# Reading a Nanobody Interface Around Cys31

Cys31 is the most distinctive residue of this site: it opens the Cys-Phe-Gly-Cys motif of a small bacterial disulfide oxidoreductase, the kind of motif such proteins use to handle disulfides. Around it, the target offers the loop from Gly28 to Gly33, helix residues such as Ala18, Ile21, Lys22 and Met25, and a turn near Gly16.

The binder is a nanobody that meets this surface with its three variable loops, CDR1, CDR2 and CDR3. Both chains are numbered sequentially, not by an antibody scheme. The structures are modelled, and every effect on binding described here comes from a computed interface score, not from an experiment.

Target sequence: MTVSKDMMISQIVQMGDAELIKILMNVGMHCFGCPSAQMETLGQACAAHEVNADAIVEQMNNYLATK

Starting nanobody, the first baseline: QVQLQESGGGLVQAGGSLRLSCAASGRDFEALEMGWFRQAPGKEREFVATINLLIGKTYYTDSVKGRFTISRDNAKNTVYLQMNSLKPDDTAVYYCAALALIYLPNGKVSLEVYWGQGTQVTVSS

Structure prediction before any mutation:
């Protein structure tokens, strides 16, 4: 199972995995219940926080590969 | 399953200071972000300040920048709002909020938002 930068933040949160959510928090996200945050993709959120989306996707997928 | 206990509100003269506290407690949870919202009579609840508990980054609404400081206890489940140079416009009920992971029996988490009961801050001229 993998994630991509085109996935919605809400989809990633709904997976119910604490480490994935903490990776999101580590890029500076601070309001997961906010409607605008739930309506954006991982790529959009990374761009808004000036974070390399490809690096975050790789981090998430490397973690998922070890499960 | 998380309870937020607020304290520190009260009546203060304009130019004065107050310090609000909020402690999160409960079972099988981890707070990821905590902060403060406020609601004045006849207005909608508005964001004041939050802190990301993983990385320590802080965020403020423009009207409180330079006057309010959010901080956290080393125990990480308690946050404080130091409110300096208070103005009558700061009069409101201040609500603590927490974004928390709730650990479920199936090994997954739920991401939930919790609110405190509110504490009144009144700034007289």
């Amino acid at each position: 199972m993998t994630v991509s930068k085109d996935m919605m933040i809400s989809q990633i949160v709904q997976m119910g995995d604490a480490e994935l959510i903490k990776i999101l928090m580590n890029v500076g996200m601070h309001c997961f219940g906010c409607p605008s945050a739930q309506m954006e993709t991982l790529g959009q959120a990374c761009a808004a926080h000036e974070v390399n989306a490809d690096a975050i996707v790789e981090q998430m997928n490397n973690y998922l590969a070890t499960k | 399953q998380v309870q937020l206990q607020e304290s520190g509100g009260g009546l203060v003269q304009a130019g004065g200071s107050l310090r609000l506290s909020c402690a999160a407690s409960g079972r099988d949870f981890e707070a990821l972000e905590m902060g403060w919202f406020r609601q004045a009579p006849g207005k909608e609840r508005e964001f004041v300040a939050t802190i990301n508990l993983l990385i320590g980054k802080t965020y403020y609404t423009d009207s409180v920048k330079g006057r309010f400081t959010i901080s956290r206890d080393n125990a990480k489940n308690t946050v404080y709002l130091q409110m300096n140079s208070l103005k009558p416009d700061d009069t409101a009920v201040y609500y603590c909020a927490a974004l928390a992971l709730i650990y479920l029996p199936n090994g997954k988490v739920s991401l939930e938002v919790y609110w405190g009961q509110g504490t009144q801050v009144t700034v007289s001229s």

## The middle of CDR3 and position 59

Step 1. Two CDR3 replacements are made together, L99A and Y103R. In the baseline, the binder's Leu99 packs against the target's Phe32, and its Tyr103 lies against the target's Ala18. What happens when the first side chain shrinks and the second gains a charge?

Result: predicted binding is essentially unchanged, so the baseline stays as it is. Ala99 still meets the target's Phe32 and now reaches Cys31 too, while Arg103 makes no steady contact. A plausible reading is that the small alanine lets the loop sit closer to Cys31, offsetting what is lost at Ala18.

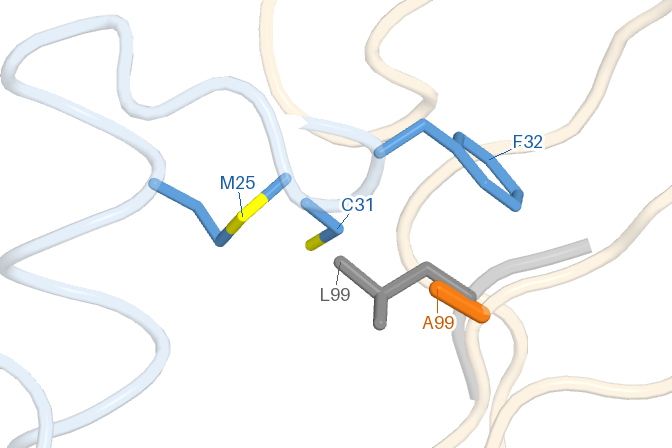
Close-up of L99A, with the old side chain in gray, the new one in orange and the target's Met25, Cys31 and Phe32 in blue. These views use one predicted model apiece and draw its polar contacts as dashes; the discussion ignores those that don't recur across predictions.

Step 2. The binder's Leu101, also in CDR3, packs on Ala18 and Ile21 of the target's helices. The replacement is L101M, one nonpolar side chain for another. Does the longer, unbranched one change the prediction?

Result: the variant performs on a par with the baseline in silico, and the baseline is kept. Met101 holds Ala18 and Ile21 and adds Lys22, though the binder's Leu111 loses its contact with Ile21. Both side chains are nonpolar and similar in size, which probably explains the small difference.

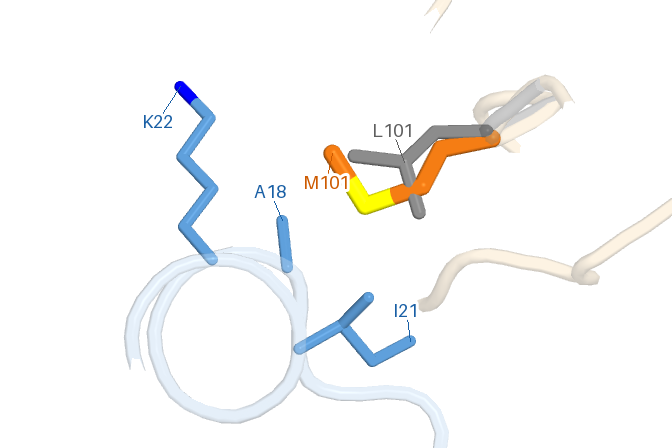
Close-up of L101M, with the target's Ala18, Ile21 and Lys22.

Step 3. L99A returns, this time with Y59I in CDR2. The baseline's Tyr59 hydrogen-bonds to the backbone of the target's Gly28 and packs on His30; Leu99 packs on Phe32. How does this pair compare?

Result: the pair outperforms the baseline in silico and becomes the new baseline. Ile59 keeps His30 but gives up the hydrogen bond to Gly28, and Ala99 touches both Cys31 and Phe32. Elsewhere, the binder's Glu33 gains contacts with Cys31 and the backbone of Phe32, and its Lys57 now hydrogen-bonds to the target's His49. These gains may outweigh the lost bond, but the two replacements came together, so neither can claim the credit.

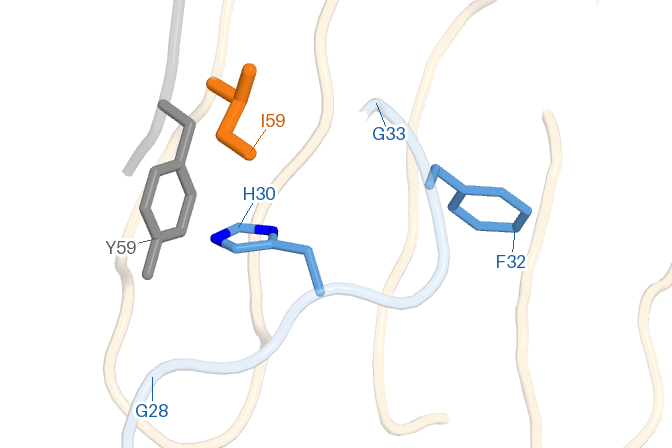
Close-up of Y59I, with the target's Gly28, His30, Phe32 and Gly33.

## Positions 33 and 108

Step 4. In CDR1, the baseline's Glu33 hydrogen-bonds to the target's His30 and to the backbone of Cys31 and Phe32, and packs on all three residues. The replacement is E33F. Can an aromatic ring stand in for a carboxylate here?

Result: predicted binding is far weaker, and the baseline stands. Phe33 packs on the target's Met25, Met29, His30 and Phe32, but makes none of the hydrogen bonds. The likely reason is that a nonpolar ring cannot replace the carboxylate's polar contacts.

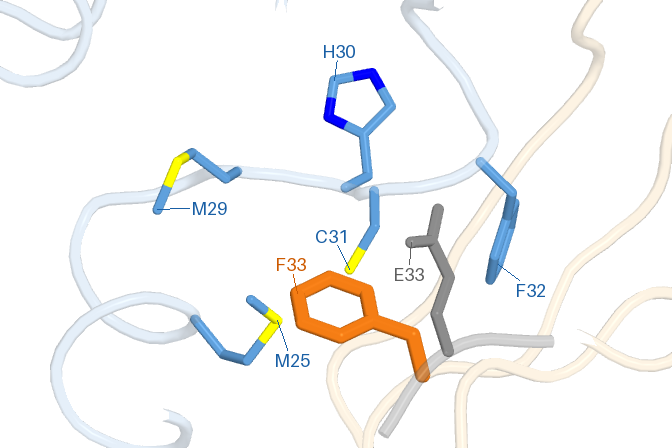
Close-up of E33F, with the target's Met25, Met29, His30, Cys31 and Phe32.

Step 5. At the far end of CDR3, the binder's Lys108 hydrogen-bonds to the backbone of the target's Met15. The replacement is K108I. What does the interface do without the amine?

Result: K108I is predicted to bind much worse, so the baseline is unchanged. Ile108 has no steady contact with the target, and Glu33 loses its hold on Cys31 and on the backbone of Phe32. Isoleucine's side chain cannot hydrogen-bond, which probably accounts for the loss at Met15.

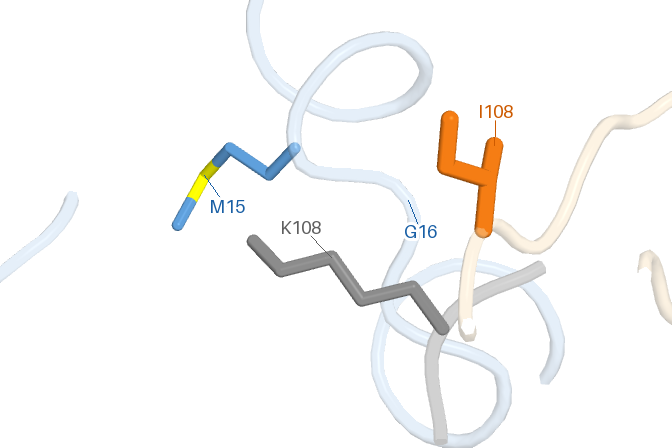
Close-up of K108I, with the target's Met15 and Gly16.

Step 6. Both positions change at once: E33I and K108E. The baseline's Glu33 bonds with the His30 to Phe32 stretch, and its Lys108 with the backbone of Met15. What follows when one charge is removed and the other reversed?

Result: the double variant underperforms by a wide margin in silico, and the baseline remains. The model settles on no reliable placement, so no new contacts can be read for Ile33 or Glu108. Losing the polar groups at both sites is a reasonable explanation, but this step cannot divide the blame.

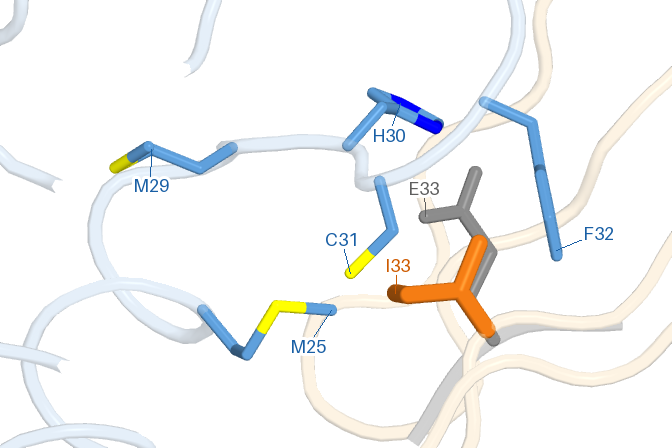
Close-up of E33I, the variant laid onto the earlier design's pose, with the target's Met25, Met29, His30, Cys31 and Phe32.

## Positions 30 and 101, and a return to 33

Step 7. The binder's Glu30, in CDR1, forms a salt bridge with the target's Lys22. Ala98, in CDR3, makes only marginal contact with Phe32. The replacements are E30W and A98L. Is a large ring against Lys22 as good as an opposite charge?

Result: this pair is predicted to diminish binding sharply, and the baseline is retained. Trp30 rests against Lys22 without the salt bridge, and Leu98 gains little at Phe32. Contacts from Tyr103 to Ala18 and from Lys108 to Met15 disappear as well. The missing charge pair may contribute, though the two replacements are not separated.

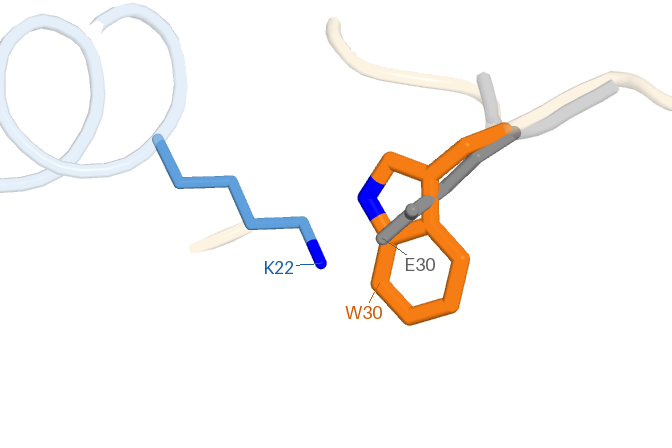
Close-up of E30W, with the target's Lys22.

Step 8. Leu101 of the binder still packs on the target's Ala18 and Ile21. The replacement is L101W. Is there room for a much larger nonpolar side chain?

Result: affinity is expected to fall steeply, and the baseline holds. Trp101 touches the same two residues, but the binder loses contacts elsewhere: Thr50 with His30, Tyr103 with Ala18, and Lys108 with the backbone of Met15. The bulk of tryptophan probably disturbs its neighbours.

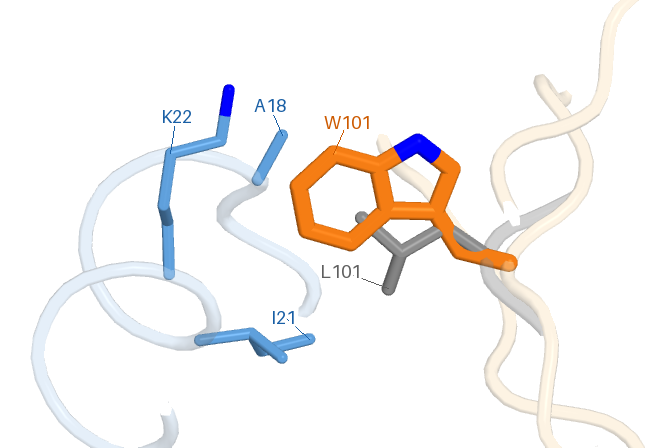
Close-up of L101W, with the target's Ala18, Ile21 and Lys22.

Step 9. Glu33 bonds to the target's His30 and to the backbone of Cys31 and Phe32. The replacement, E33D, keeps the carboxylate on a side chain one carbon shorter. Does the length matter?

Result: the prediction barely moves, and the baseline is kept. Asp33 reproduces every contact listed for Glu33, while the binder's Lys57 also comes to pack on Gly28. The retained carboxylate is the likely reason.

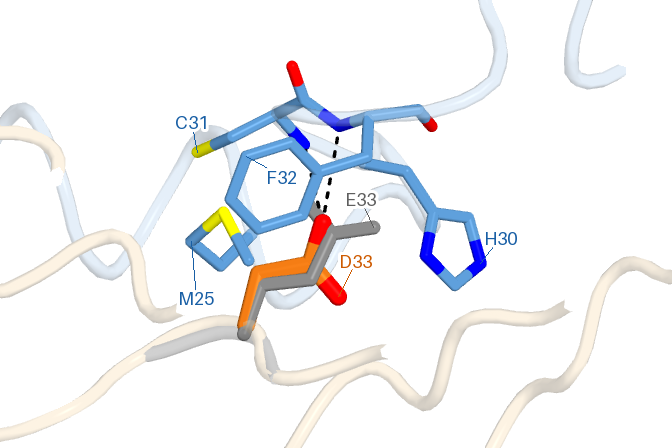
Close-up of E33D, with the target's Met25, His30, Cys31 and Phe32.

Step 10. Now L101E puts a negative charge where the binder's Leu101 packs on the target's Ala18 and Ile21. How well does the site accept it?

Result: predicted binding is far weaker, leaving the baseline in place. No dependable pose emerges, so the contacts of Glu101 are unknown. A charge set against nonpolar Ala18 and Ile21 is probably unfavorable.

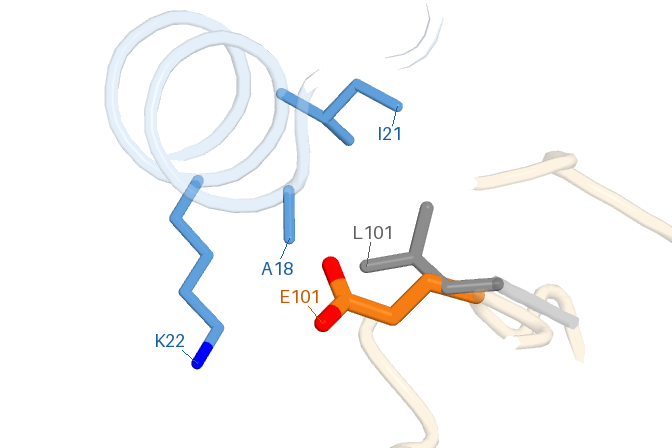
Close-up of L101E, with the target's Ala18, Ile21 and Lys22.

Step 11. L101Q offers a polar but uncharged side chain at the same place, against the same Ala18 and Ile21. Is removing the charge enough?

Result: L101Q is predicted to bind much worse than the baseline, which stays. Gln101 still packs on both residues and even hydrogen-bonds to the backbone of Ala18. Yet Glu33 loses its bond to the backbone of Phe32, and Lys57 its bond to His49. The polar group probably suits this nonpolar patch poorly, despite its new bond.

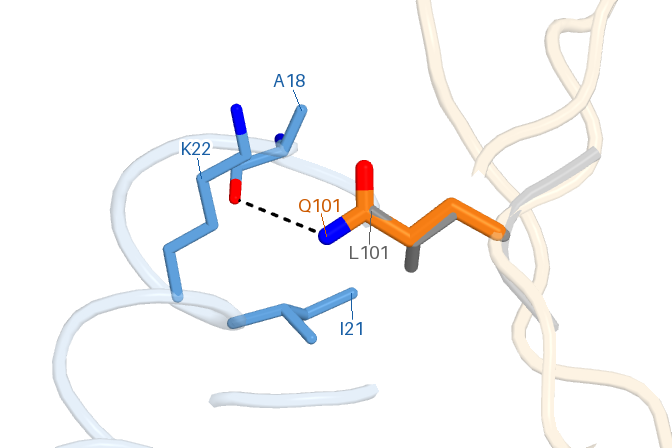
Close-up of L101Q, with the target's Ala18, Ile21 and Lys22.

## The CDR2 edge

Step 12. The binder's Asn52 hydrogen-bonds to the backbone of the target's Met25 and Met29, and its Ile55 packs on Asn26. The replacements are N52Y and I55L. What does a larger side chain at 52, beside a reshaped one at 55, do to this edge?

Result: the pair underperforms the baseline in silico, by a clear margin, and is not carried forward. Tyr52 packs on Met25 and bonds to the backbone of Gly28 and Met29, but no longer to that of Met25. Leu55 hardly meets Asn26. Tyrosine's size may shift the surrounding loop, since Leu54 also loses Met25 and Glu33 no longer packs on His30; which replacement matters more is unresolved.

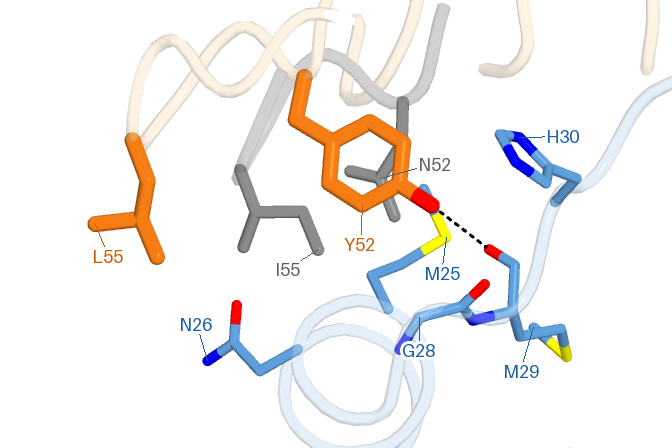
Close-up of N52Y and I55L, with the target's Met25, Asn26, Gly28, Met29 and His30.

Step 13. The baseline's Lys57 reaches out to hydrogen-bond with the target's His49. The replacement is K57N, trading a long charged side chain for a short polar one. Which serves this edge better?

Result: K57N is predicted to boost binding, and it becomes the new baseline. Asn57 bonds to His30 and to the backbone of Gly28 instead of His49, although Glu33 loses its bond to the backbone of Phe32. The shorter amide probably suits the nearby loop better.

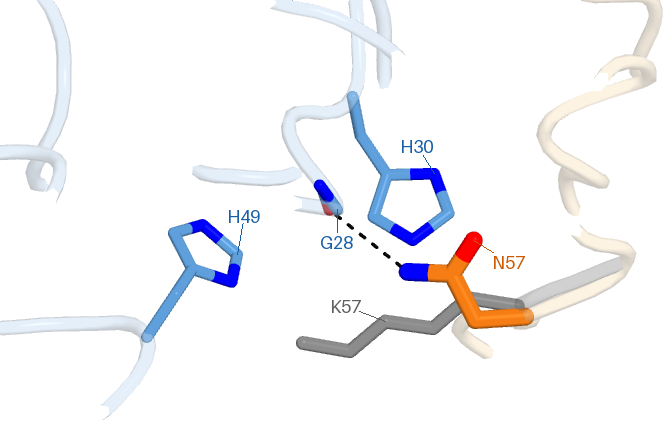
Close-up of K57N, with the target's Gly28, His30 and His49.

## Positions 32 and 33 in CDR1

Step 14. The binder's Leu32 packs on the target's Met25. The replacement is L32F. Does an aromatic ring improve on leucine?

Result: predicted binding drops a long way, and the baseline stays. Phe32 of the binder packs on Met25 and also on Cys31, so its own contacts do not explain the loss. Both Glu33 and Asn57, however, lose their hydrogen bonds to the target's His30, perhaps because the larger ring displaces them.

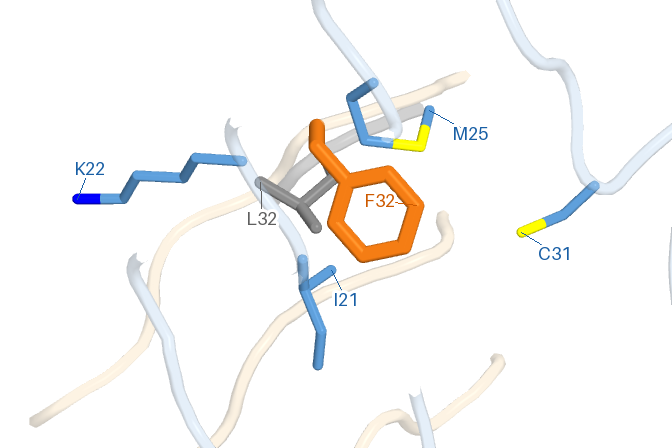
Close-up of L32F, with the target's Ile21, Lys22, Met25 and Cys31.

Step 15. Glu33 now bonds to the target's His30 and to the backbone of Cys31. The replacement is E33T, a shorter side chain that is polar but uncharged. Will a hydroxyl do?

Result: E33T is expected to reduce affinity greatly, so the baseline is unchanged. The modelled pose is too uncertain to yield contacts for Thr33. Absence of the carboxylate is the simplest explanation.

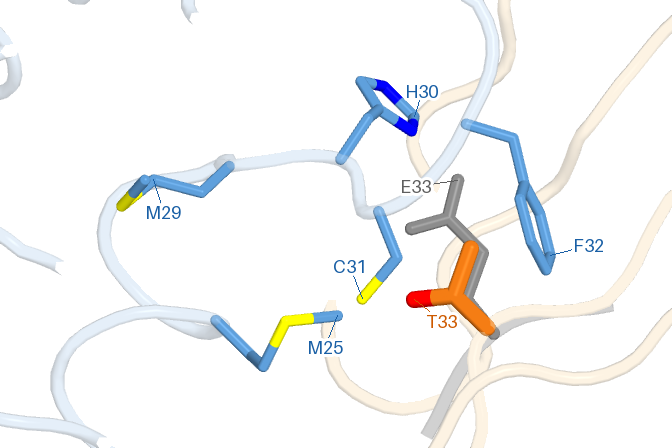
Close-up of E33T, the variant laid onto the earlier design's pose, with the target's Met25, Met29, His30, Cys31 and Phe32.

Step 16. Two conservative replacements are combined, L32I and E33D. Leu32 packs on the target's Met25, while Glu33 bonds to His30 and the backbone of Cys31. Do small changes of shape add up?

Result: the pair and the baseline are predicted to bind about equally well, so the baseline is retained. Ile32 packs on Met25 and Cys31. Asp33 keeps the bonds of Glu33 and adds one to the backbone of Phe32. Preserving a nonpolar side chain beside a carboxylate probably keeps the site intact.

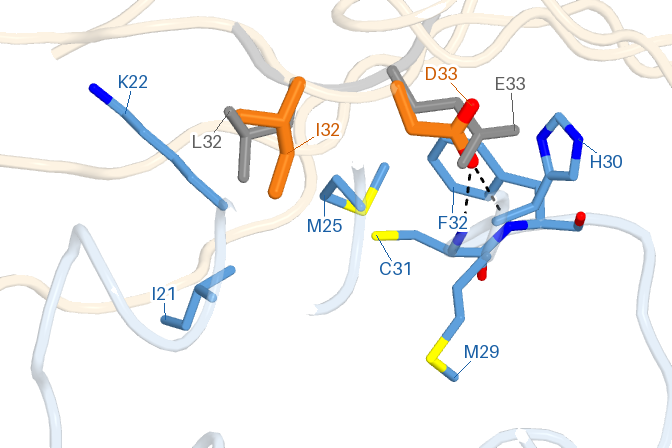
Close-up of E33D and L32I, with the target's Ile21, Lys22, Met25, Met29, His30, Cys31 and Phe32.

## The whole interface

The best design overall is the baseline set by K57N. It differs from the starting nanobody by K57N, Y59I and L99A, and it is predicted to bind better.

Final nanobody: QVQLQESGGGLVQAGGSLRLSCAASGRDFEALEMGWFRQAPGKEREFVATINLLIGNTIYTDSVKGRFTISRDNAKNTVYLQMNSLKPDDTAVYYCAAAALIYLPNGKVSLEVYWGQGTQVTVSS

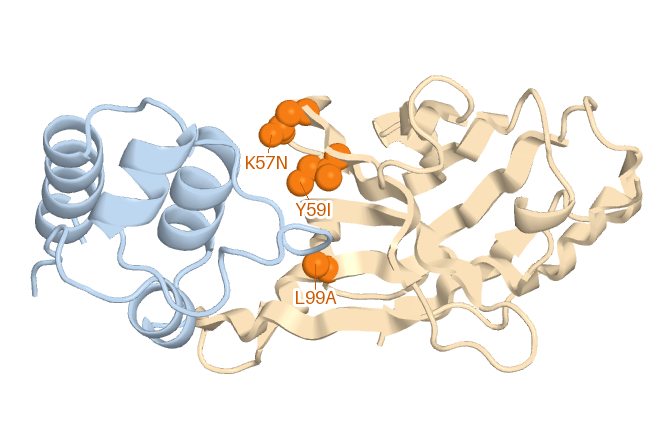
The whole final complex, target in pale blue and binder in pale orange, with the side chains that differ from the start as orange spheres.

## What this target wants from a binder

The predictions favor a carboxylate at binder position 33, facing the target's His30, Cys31 and Phe32. Glutamate and aspartate score alike, whereas phenylalanine and threonine fall far behind; isoleucine does too, though only tested alongside K108E.

Position 101 favors a mid-sized nonpolar side chain against Ala18 and Ile21. Leucine and methionine are near equals, while tryptophan, glutamate and glutamine all cost much predicted binding. At position 32, leucine is favored over phenylalanine, and isoleucine appears tolerated, judging from its pairing with E33D.

Lysine is favored at 108, where it reaches the backbone of Met15; isoleucine is a poor substitute. At 57, asparagine is favored over lysine, with its bonds to Gly28 and His30.

Other lessons are less certain. Isoleucine at 59 and alanine at 99 are favored as a pair, with their shares unresolved. Glutamate at 30, opposite Lys22, and the Asn52 and Ile55 pair look worth keeping, but their replacements were tested only in combination.

What to avoid, on these predictions, is losing the carboxylate at 33, placing polar groups or excess bulk at 101, and putting an aromatic ring at 32. A new contact is not enough by itself: several replacements gain one while predicted binding weakens.